Biochemist: This site on 7,8-dihydroneopterin aldolase from Synechococcales mixes oily leucines, tryptophans and prolines with polar and charged side chains. How does a 63-residue minibinder cover the former without stranding the latter away from water?

The target sequence is: MSAEARAADVYSDQILVRGLRLWAHVGVLEQERQLGQWFELDLTLAADLSRAAREDDLAASLDYSLLITALQQLARATVCLTLEQFSERILERAEQLYGAVPIQLELRKCSPPVPGFGGQVAVRRQRRWPAAAESASGAAGFPHG

The starting binder is: MDFEDYLKKYKNYTEEDLEAEGISLDDDNFYVYGPWESEDGKYRIYILVSKKTGKVYVVIVRK

A model of the two together, with the target as the first chain:
Amino acid sequence: MSAEARAADVYSDQILVRGLRLWAHVGVLEQERQLGQWFELDLTLAADLSRAAREDDLAASLDYSLLITALQQLARATVCLTLEQFSERILERAEQLYGAVPIQLELRKCSPPVPGFGGQVAVRRQRRWPAAAESASGAAGFPHG
Amino acid sequence: MDFEDYLKKYKNYTEEDLEAEGISLDDDNFYVYGPWESEDGKYRIYILVSKKTGKVYVVIVRK
Repeated sequence: MSAEARAADVYSDQILVRGLRLWAHVGVLEQERQLGQWFELDLTLAADLSRAAREDDLAASLDYSLLITALQQLARATVCLTLEQFSERILERAEQLYGAVPIQLELRKCSPPVPGFGGQVAVRRQRRWPAAAESASGAAGFPHG
Repeated sequence: MDFEDYLKKYKNYTEEDLEAEGISLDDDNFYVYGPWESEDGKYRIYILVSKKTGKVYVVIVRK
């Protein structure tokens, strides 16, 4: 596979996992780490899906059920202080499953125990995600000049 | 540790237990953290920290 072919594959298609609920032991309060709480994950994988679509072949695609199960298991075993560290473990597990796939995620702590806050806290992470802006020599984002 | 194991191992309070000590979930003498839910959604969890003493109460409320 040439470098140009891999780059095109990275941009062409995506698999989205939206609203994945994860139970994990993450937070600065000891009781958060002891008891656990719910998090929610949105995750996007970039891959060329054209062969799977033509051939109706799961092996030519990314098996999202494998990812969902692995992340649920990872989360239950996760004890750490920060949402950032938890998100890093999620990225690492996705890499273990799929290799160097471009990935984005948003990880939300559903009920952060901040007095009077009532909202959510989240981090967004990405790895190997294609840049929106192209180099000056390859200004593909502006094909009309 | 799962929720049931936590309840067996660590001191925790029902709302009735708090009332017996003269404390309510809206008591201005406490910092109140939470609620969040147990995994199965049957319980709400609060952490109360006394402003005066720093004592921590883990409060488990059945929904």

Structural biologist: Every structure and outcome here is computed, and none comes from an experiment. Initially, the binder's first helix and sheet meet the target helix carrying Gln31, Gln34 and Leu35, while a binder loop reaches target Trp23, Trp38 and Arg76. Each variant is compared with the working design, the best up to that point.

Biochemist: What happens with Tyr10→Leu and Ile45→Val? Binder Tyr10, in a loop, rests against target Gln34, and Ile45, on the second strand, meets target Leu35.

Structural biologist: Predicted binding is much weaker, and no reliable pose emerges. A polar ring and a methyl group disappear together, so this variant cannot separate their effects.

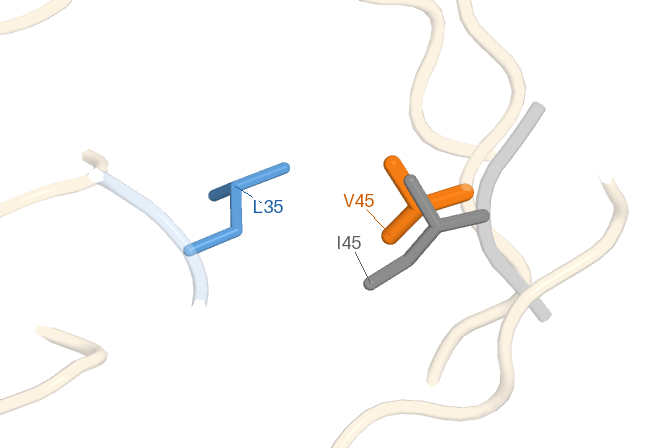
Ile45→Val near target Leu35, with the old side chain gray, the new one orange and target residues blue. These views use one predicted model apiece and draw its polar contacts as dashes; a bond that most other predictions lack is treated as absent in the text.

Biochemist: And Tyr10→Ser with Gly34→Leu? The tyrosine again leaves target Gln34, while binder Gly34, in a loop, only grazes target Pro113.

Structural biologist: Predicted affinity decreases sharply, and the binder's placement is uncertain. Glycine permits backbone angles that leucine disfavors, so the loop may be strained, although serine could contribute too.

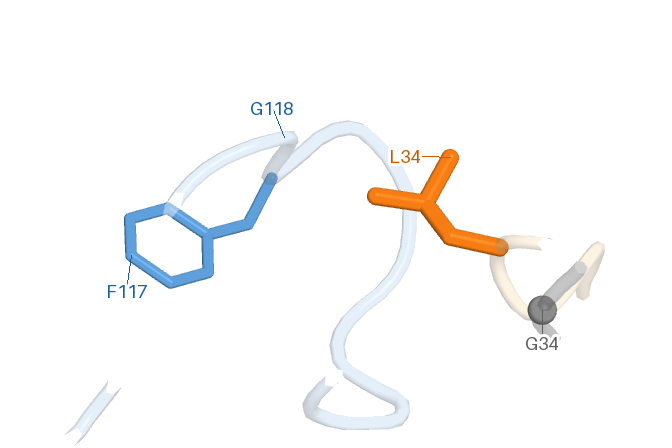
Gly34→Leu with target Phe117 and Gly118.

Biochemist: Suppose Gly34→Ala accompanies Tyr6→Trp. Tyr6, on the binder's first helix, lies against target Gln34 and Leu35.

Structural biologist: That variant is far inferior by the score and has no dependable pose. Either the larger ring or the added methyl could crowd its surroundings.

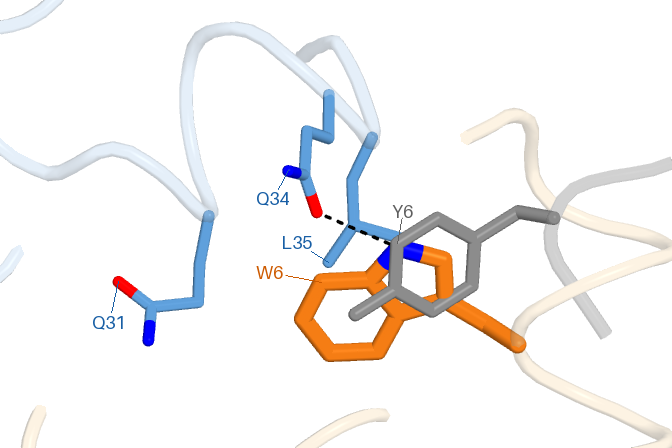
Tyr6→Trp with target Gln31, Gln34 and Leu35.

Biochemist: What about Phe3→Trp and Val58→Leu? Phe3, on the same binder helix, touches target Leu35, and Val58, on the third strand, touches target Gln31.

Structural biologist: Predicted binding is weaker, with no trustworthy arrangement of the partners. Both replacements add bulk against one target helix, perhaps more than fits.

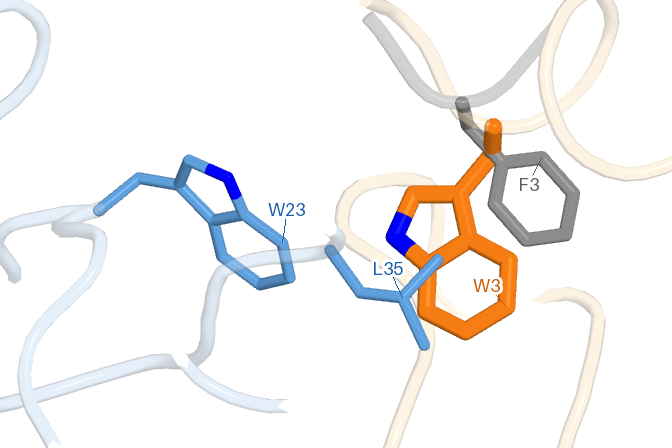
Phe3→Trp with target Trp23 and Leu35.

Biochemist: How do Pro35→Phe and Glu39→Thr fare? In the binder loop, Pro35 brushes target Ser111. Glu39 lies against target Trp23 and Trp38, hydrogen-bonds to Trp38 through the backbone, and forms a salt bridge with Arg76.

Structural biologist: There is a large decrease in predicted affinity, and the pose is unresolved. Threonine lacks the charge for that salt bridge, and removing proline may loosen the loop. Either could matter.

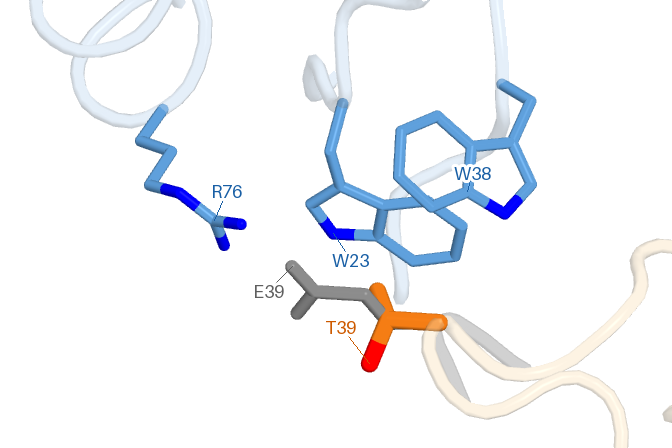
Glu39→Thr, with the variant laid onto the earlier design's pose, beside target Trp23, Trp38 and Arg76.

Biochemist: Take Glu39→Asn, at that same salt bridge, with Tyr33→Pro. Tyr33, on the binder's first strand, contacts target Leu29 and Pro113.

Structural biologist: Predicted binding is again much weaker, without a credible pose. Asparagine is neutral, while proline removes both an aromatic face and a backbone hydrogen-bond donor from the strand. Both are plausible costs.

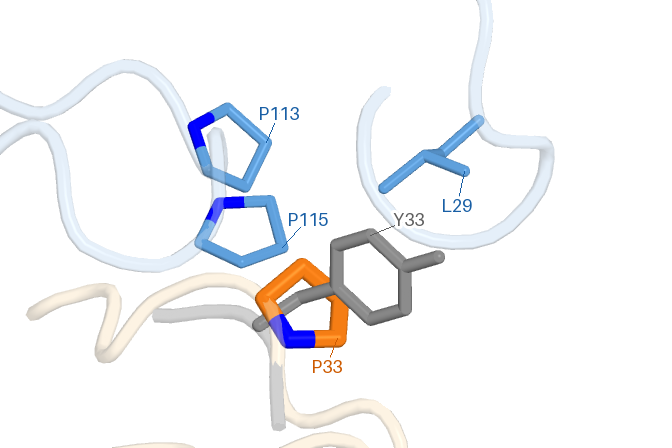
Tyr33→Pro, with the variant laid onto the earlier design's pose, beside target Leu29, Pro113 and Pro115.

Biochemist: What does Tyr10→Leu do alone, in place of the ring beside target Gln34?

Structural biologist: It is inferior by the score, and its position on the target is uncertain. A purely aliphatic side chain may suit this spot beside an amide poorly. The decline is smaller than with Ile45→Val included, suggesting that valine adds a cost in that pairing.

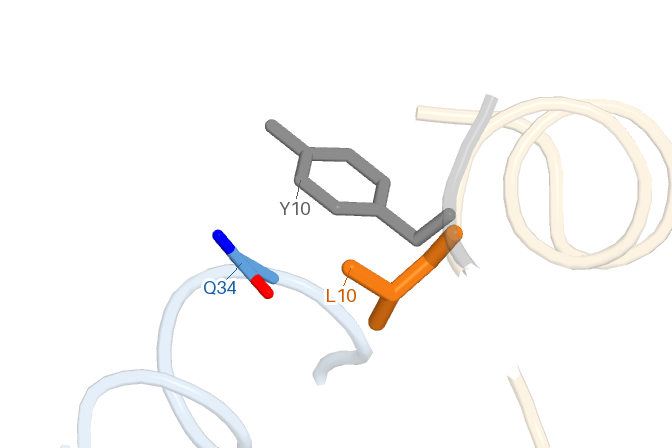
Tyr10→Leu with target Gln34.

Biochemist: And Tyr33→Trp alone, where the binder meets target Leu29 and Pro113?

Structural biologist: Predicted affinity decreases. Tryptophan keeps the Pro113 contact but loses Leu29. I infer that tyrosine's shape spans the two better, despite being smaller.

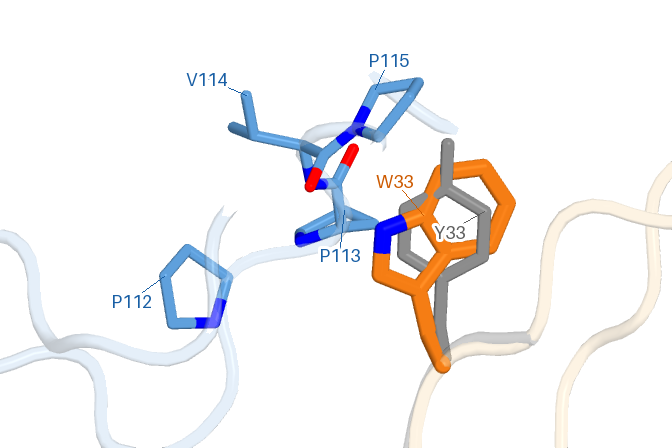
Tyr33→Trp, with the old binder laid onto the new pose, beside target Pro112, Pro113, Val114 and Pro115.

Biochemist: What if Gly34→Leu, near target Pro113, comes with Ile47→Lys? Ile47, on the binder's second strand, sits against target Gln31.

Structural biologist: The variant is far inferior by the score, with no convincing pose. Lysine may bury an unpaired charge, but the loop glycine is also gone, so the cause is ambiguous.

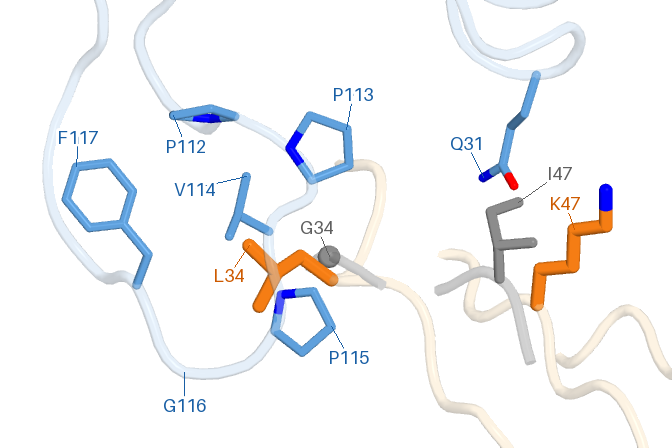
Gly34→Leu and Ile47→Lys with target Gln31 and the stretch from Pro112 to Phe117.

Biochemist: How about Tyr10→Asn, again opposite target Gln34?

Structural biologist: Predicted binding is essentially unchanged, so the starting sequence remains the working design. Asparagine makes no persistent target contact. The tyrosine's contact therefore seems dispensable, and leucine's trouble may lie in its greasiness or shape.

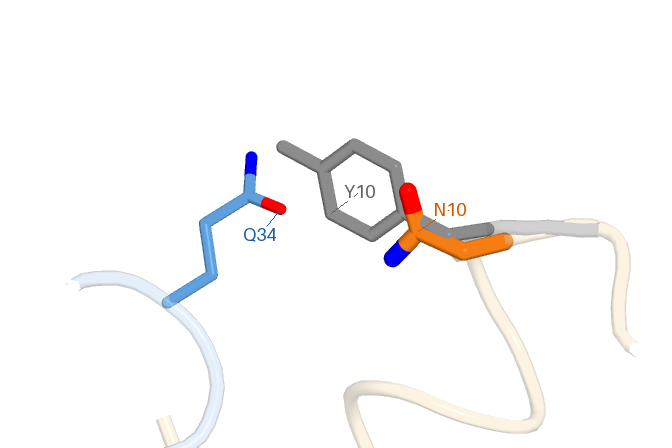
Tyr10→Asn with target Gln34.

Biochemist: Consider Gly34→Ile with Glu37→Met. These binder loop residues lightly touch target Pro113 and Trp23, respectively.

Structural biologist: Predicted affinity decreases steeply, and no pose can be trusted. Every variant replacing Gly34 has fared much worse, which hints that the loop needs glycine, but each carries a second replacement, here the loss of a charge.

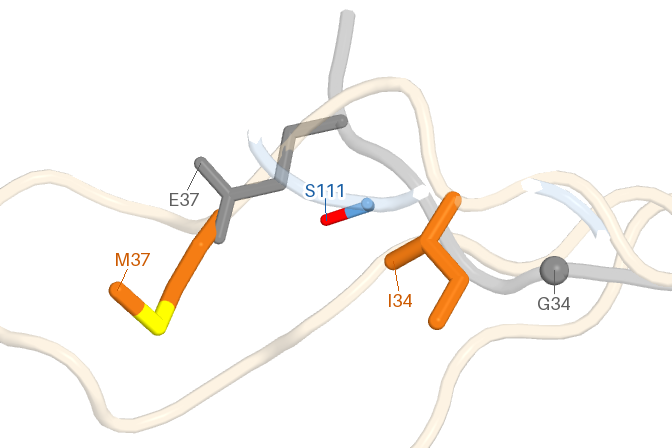
Gly34→Ile and Glu37→Met with target Ser111.

Biochemist: What comes of Trp36→Tyr with Ile45→Ala? Binder Trp36, in the loop, contacts target Leu35 and Gln37 and hydrogen-bonds to the Gly36 backbone. Ile45 also meets Leu35.

Structural biologist: Predicted binding is stronger, and this becomes the working design. Tyr36 hydrogen-bonds to target Glu32 and lies against Glu32, Gln37 and Ser111, while Ala45 only skims Leu35. Elsewhere, binder Phe3 gains target Trp23, Ile47 gains Glu32, and the Pro35 backbone hydrogen-bonds to Ser111.

Tyrosine's hydroxyl suits a carboxylate, and two smaller side chains may let the surfaces settle differently. Neither replacement earns the credit alone, but shrinking position 45 is evidently not always harmful.

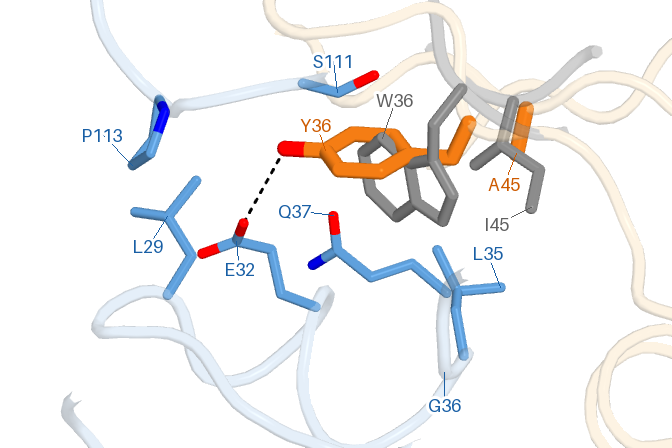
Trp36→Tyr and Ile45→Ala with target Leu29, Glu32, Leu35, Gly36, Gln37, Ser111 and Pro113.

Biochemist: On that background, what about Glu37→Asp and Val49→Ile? Binder Glu37 now grazes target Trp23 and Trp38, and Val49, on the second strand, has no lasting target contact.

Structural biologist: Predicted affinity increases, so both replacements join the working design. Asp37 keeps the same faint contacts, and Ile49 just reaches target Leu29. Binder Ala45 settles against Leu35, while Tyr31 loses target Pro115. Isoleucine may extend the nonpolar surface, but these modest shifts do not clearly explain the gain.

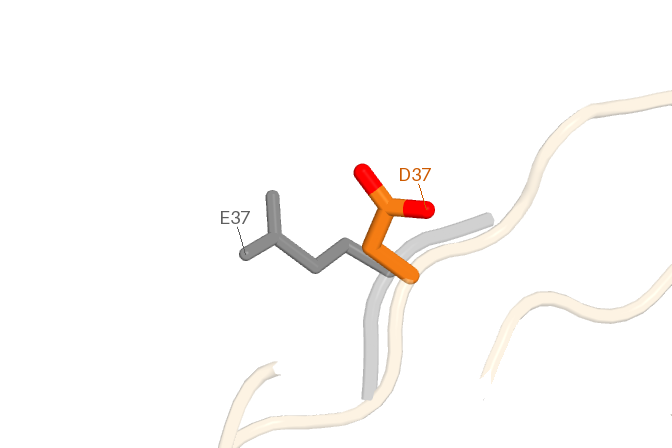
Glu37→Asp, with no target residue close enough to be drawn.

Biochemist: And Gly41→Glu with Val58→Ile? Binder Gly41, in a loop, makes no regular target contact, whereas Val58 now touches target Gln31 and Leu35.

Structural biologist: This variant is inferior by the score. Glu41 forms a salt bridge with target Arg21 and a hydrogen bond to Trp38, but Ile58 retains only Gln31. Binder Phe3 loses Trp23, Ala45 loses Leu35, and Ile47 loses Glu32. The new polar bonds apparently fail to repay the lost packing, whichever replacement disturbs it.

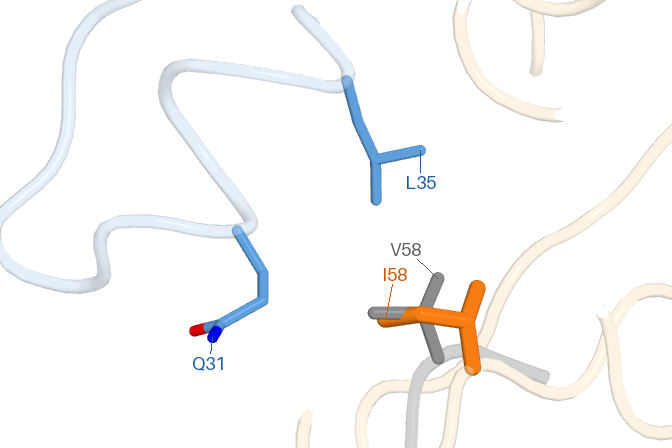
Val58→Ile with target Gln31 and Leu35.

Biochemist: What happens with Tyr10→His, where the working design still has tyrosine against target Gln34?

Structural biologist: Predicted binding is stronger, and histidine enters the working design. It scarcely touches Gln34, but binder Asp2 now lies against target His25 and hydrogen-bonds to both His25 and Trp23. Ala45's contact with Leu35 and Ile47's with Glu32 fade. The benefit may be indirect, with a smaller polar ring letting the first helix shift. That is consistent with asparagine being tolerated and leucine disfavored, although those sit in the starting background.

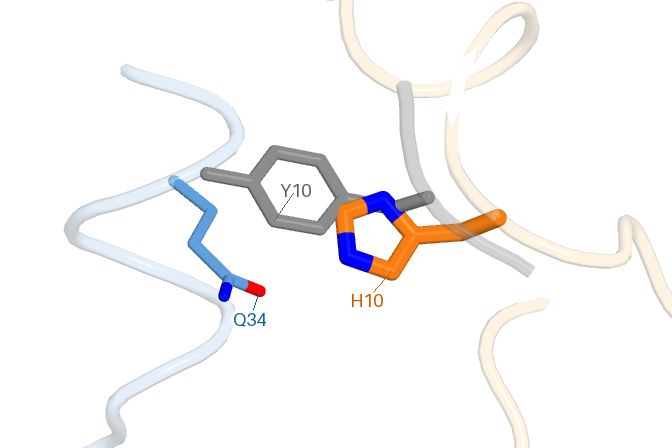
Tyr10→His with target Gln34.

Biochemist: And Asp2→Trp? That aspartate, on the binder's first helix, contacts and hydrogen-bonds to target Trp23 and His25.

Structural biologist: Predicted affinity decreases. Trp2 touches only His25 and both hydrogen bonds vanish, although binder Ile47 regains target Glu32. These target rings probably benefit more from a compact hydrogen-bond acceptor than from another aromatic surface.

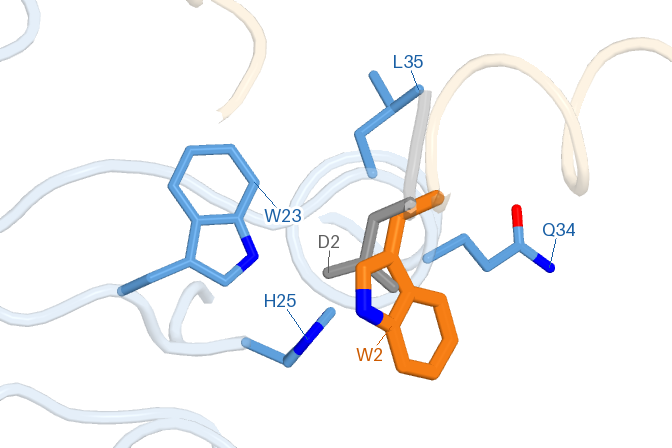
Asp2→Trp with target Trp23, His25, Gln34 and Leu35.

Biochemist: Which design comes out best overall?

Structural biologist: The one carrying Tyr10→His, Trp36→Tyr, Glu37→Asp, Ile45→Ala and Val49→Ile. Its predicted binding is much stronger than the starting binder's, and its interface is modelled with confidence.

Its sequence is: MDFEDYLKKHKNYTEEDLEAEGISLDDDNFYVYGPYDSEDGKYRAYILISKKTGKVYVVIVRK

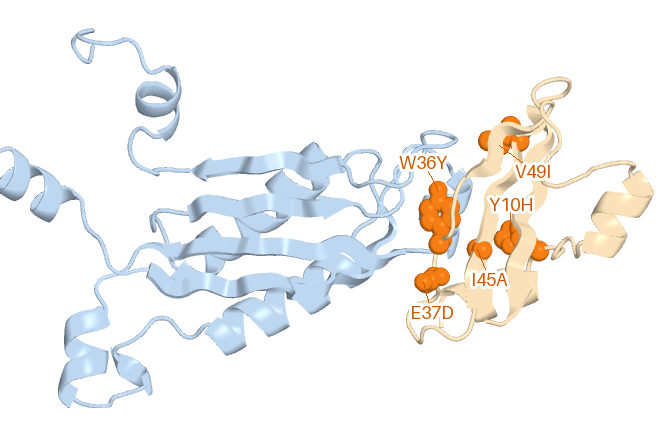
The whole final complex, with the target pale blue, the binder pale orange and side chains that differ from the start as orange spheres.

Biochemist: So what does this target want from a binder?

Structural biologist: The predictions favor closely fitted packing along the target helix. Binder Phe3, Tyr6 and Ile47 surround target Leu35, while the branched aliphatics Ile47, Val56 and Val58 meet Gln31. Binder Tyr31 and Tyr33 lay their rings against the target's proline-rich loop, with Tyr33 also reaching Leu29.

They also favor specific polar partners: binder Asp2 for target Trp23 and His25, Tyr36 for Glu32, the Pro35 backbone for Ser111, and Glu39 for Arg76. Position 10 does best with histidine, and the Tyr36 gain comes together with a small Ala45.

The predictions disfavor tryptophan at binder positions 2 and 33 and leucine at 10. With less certainty, since those replacements come in pairs, they argue against replacing Gly34, neutralizing Glu39, putting a charge at 47, or enlarging positions 3, 6 and 58.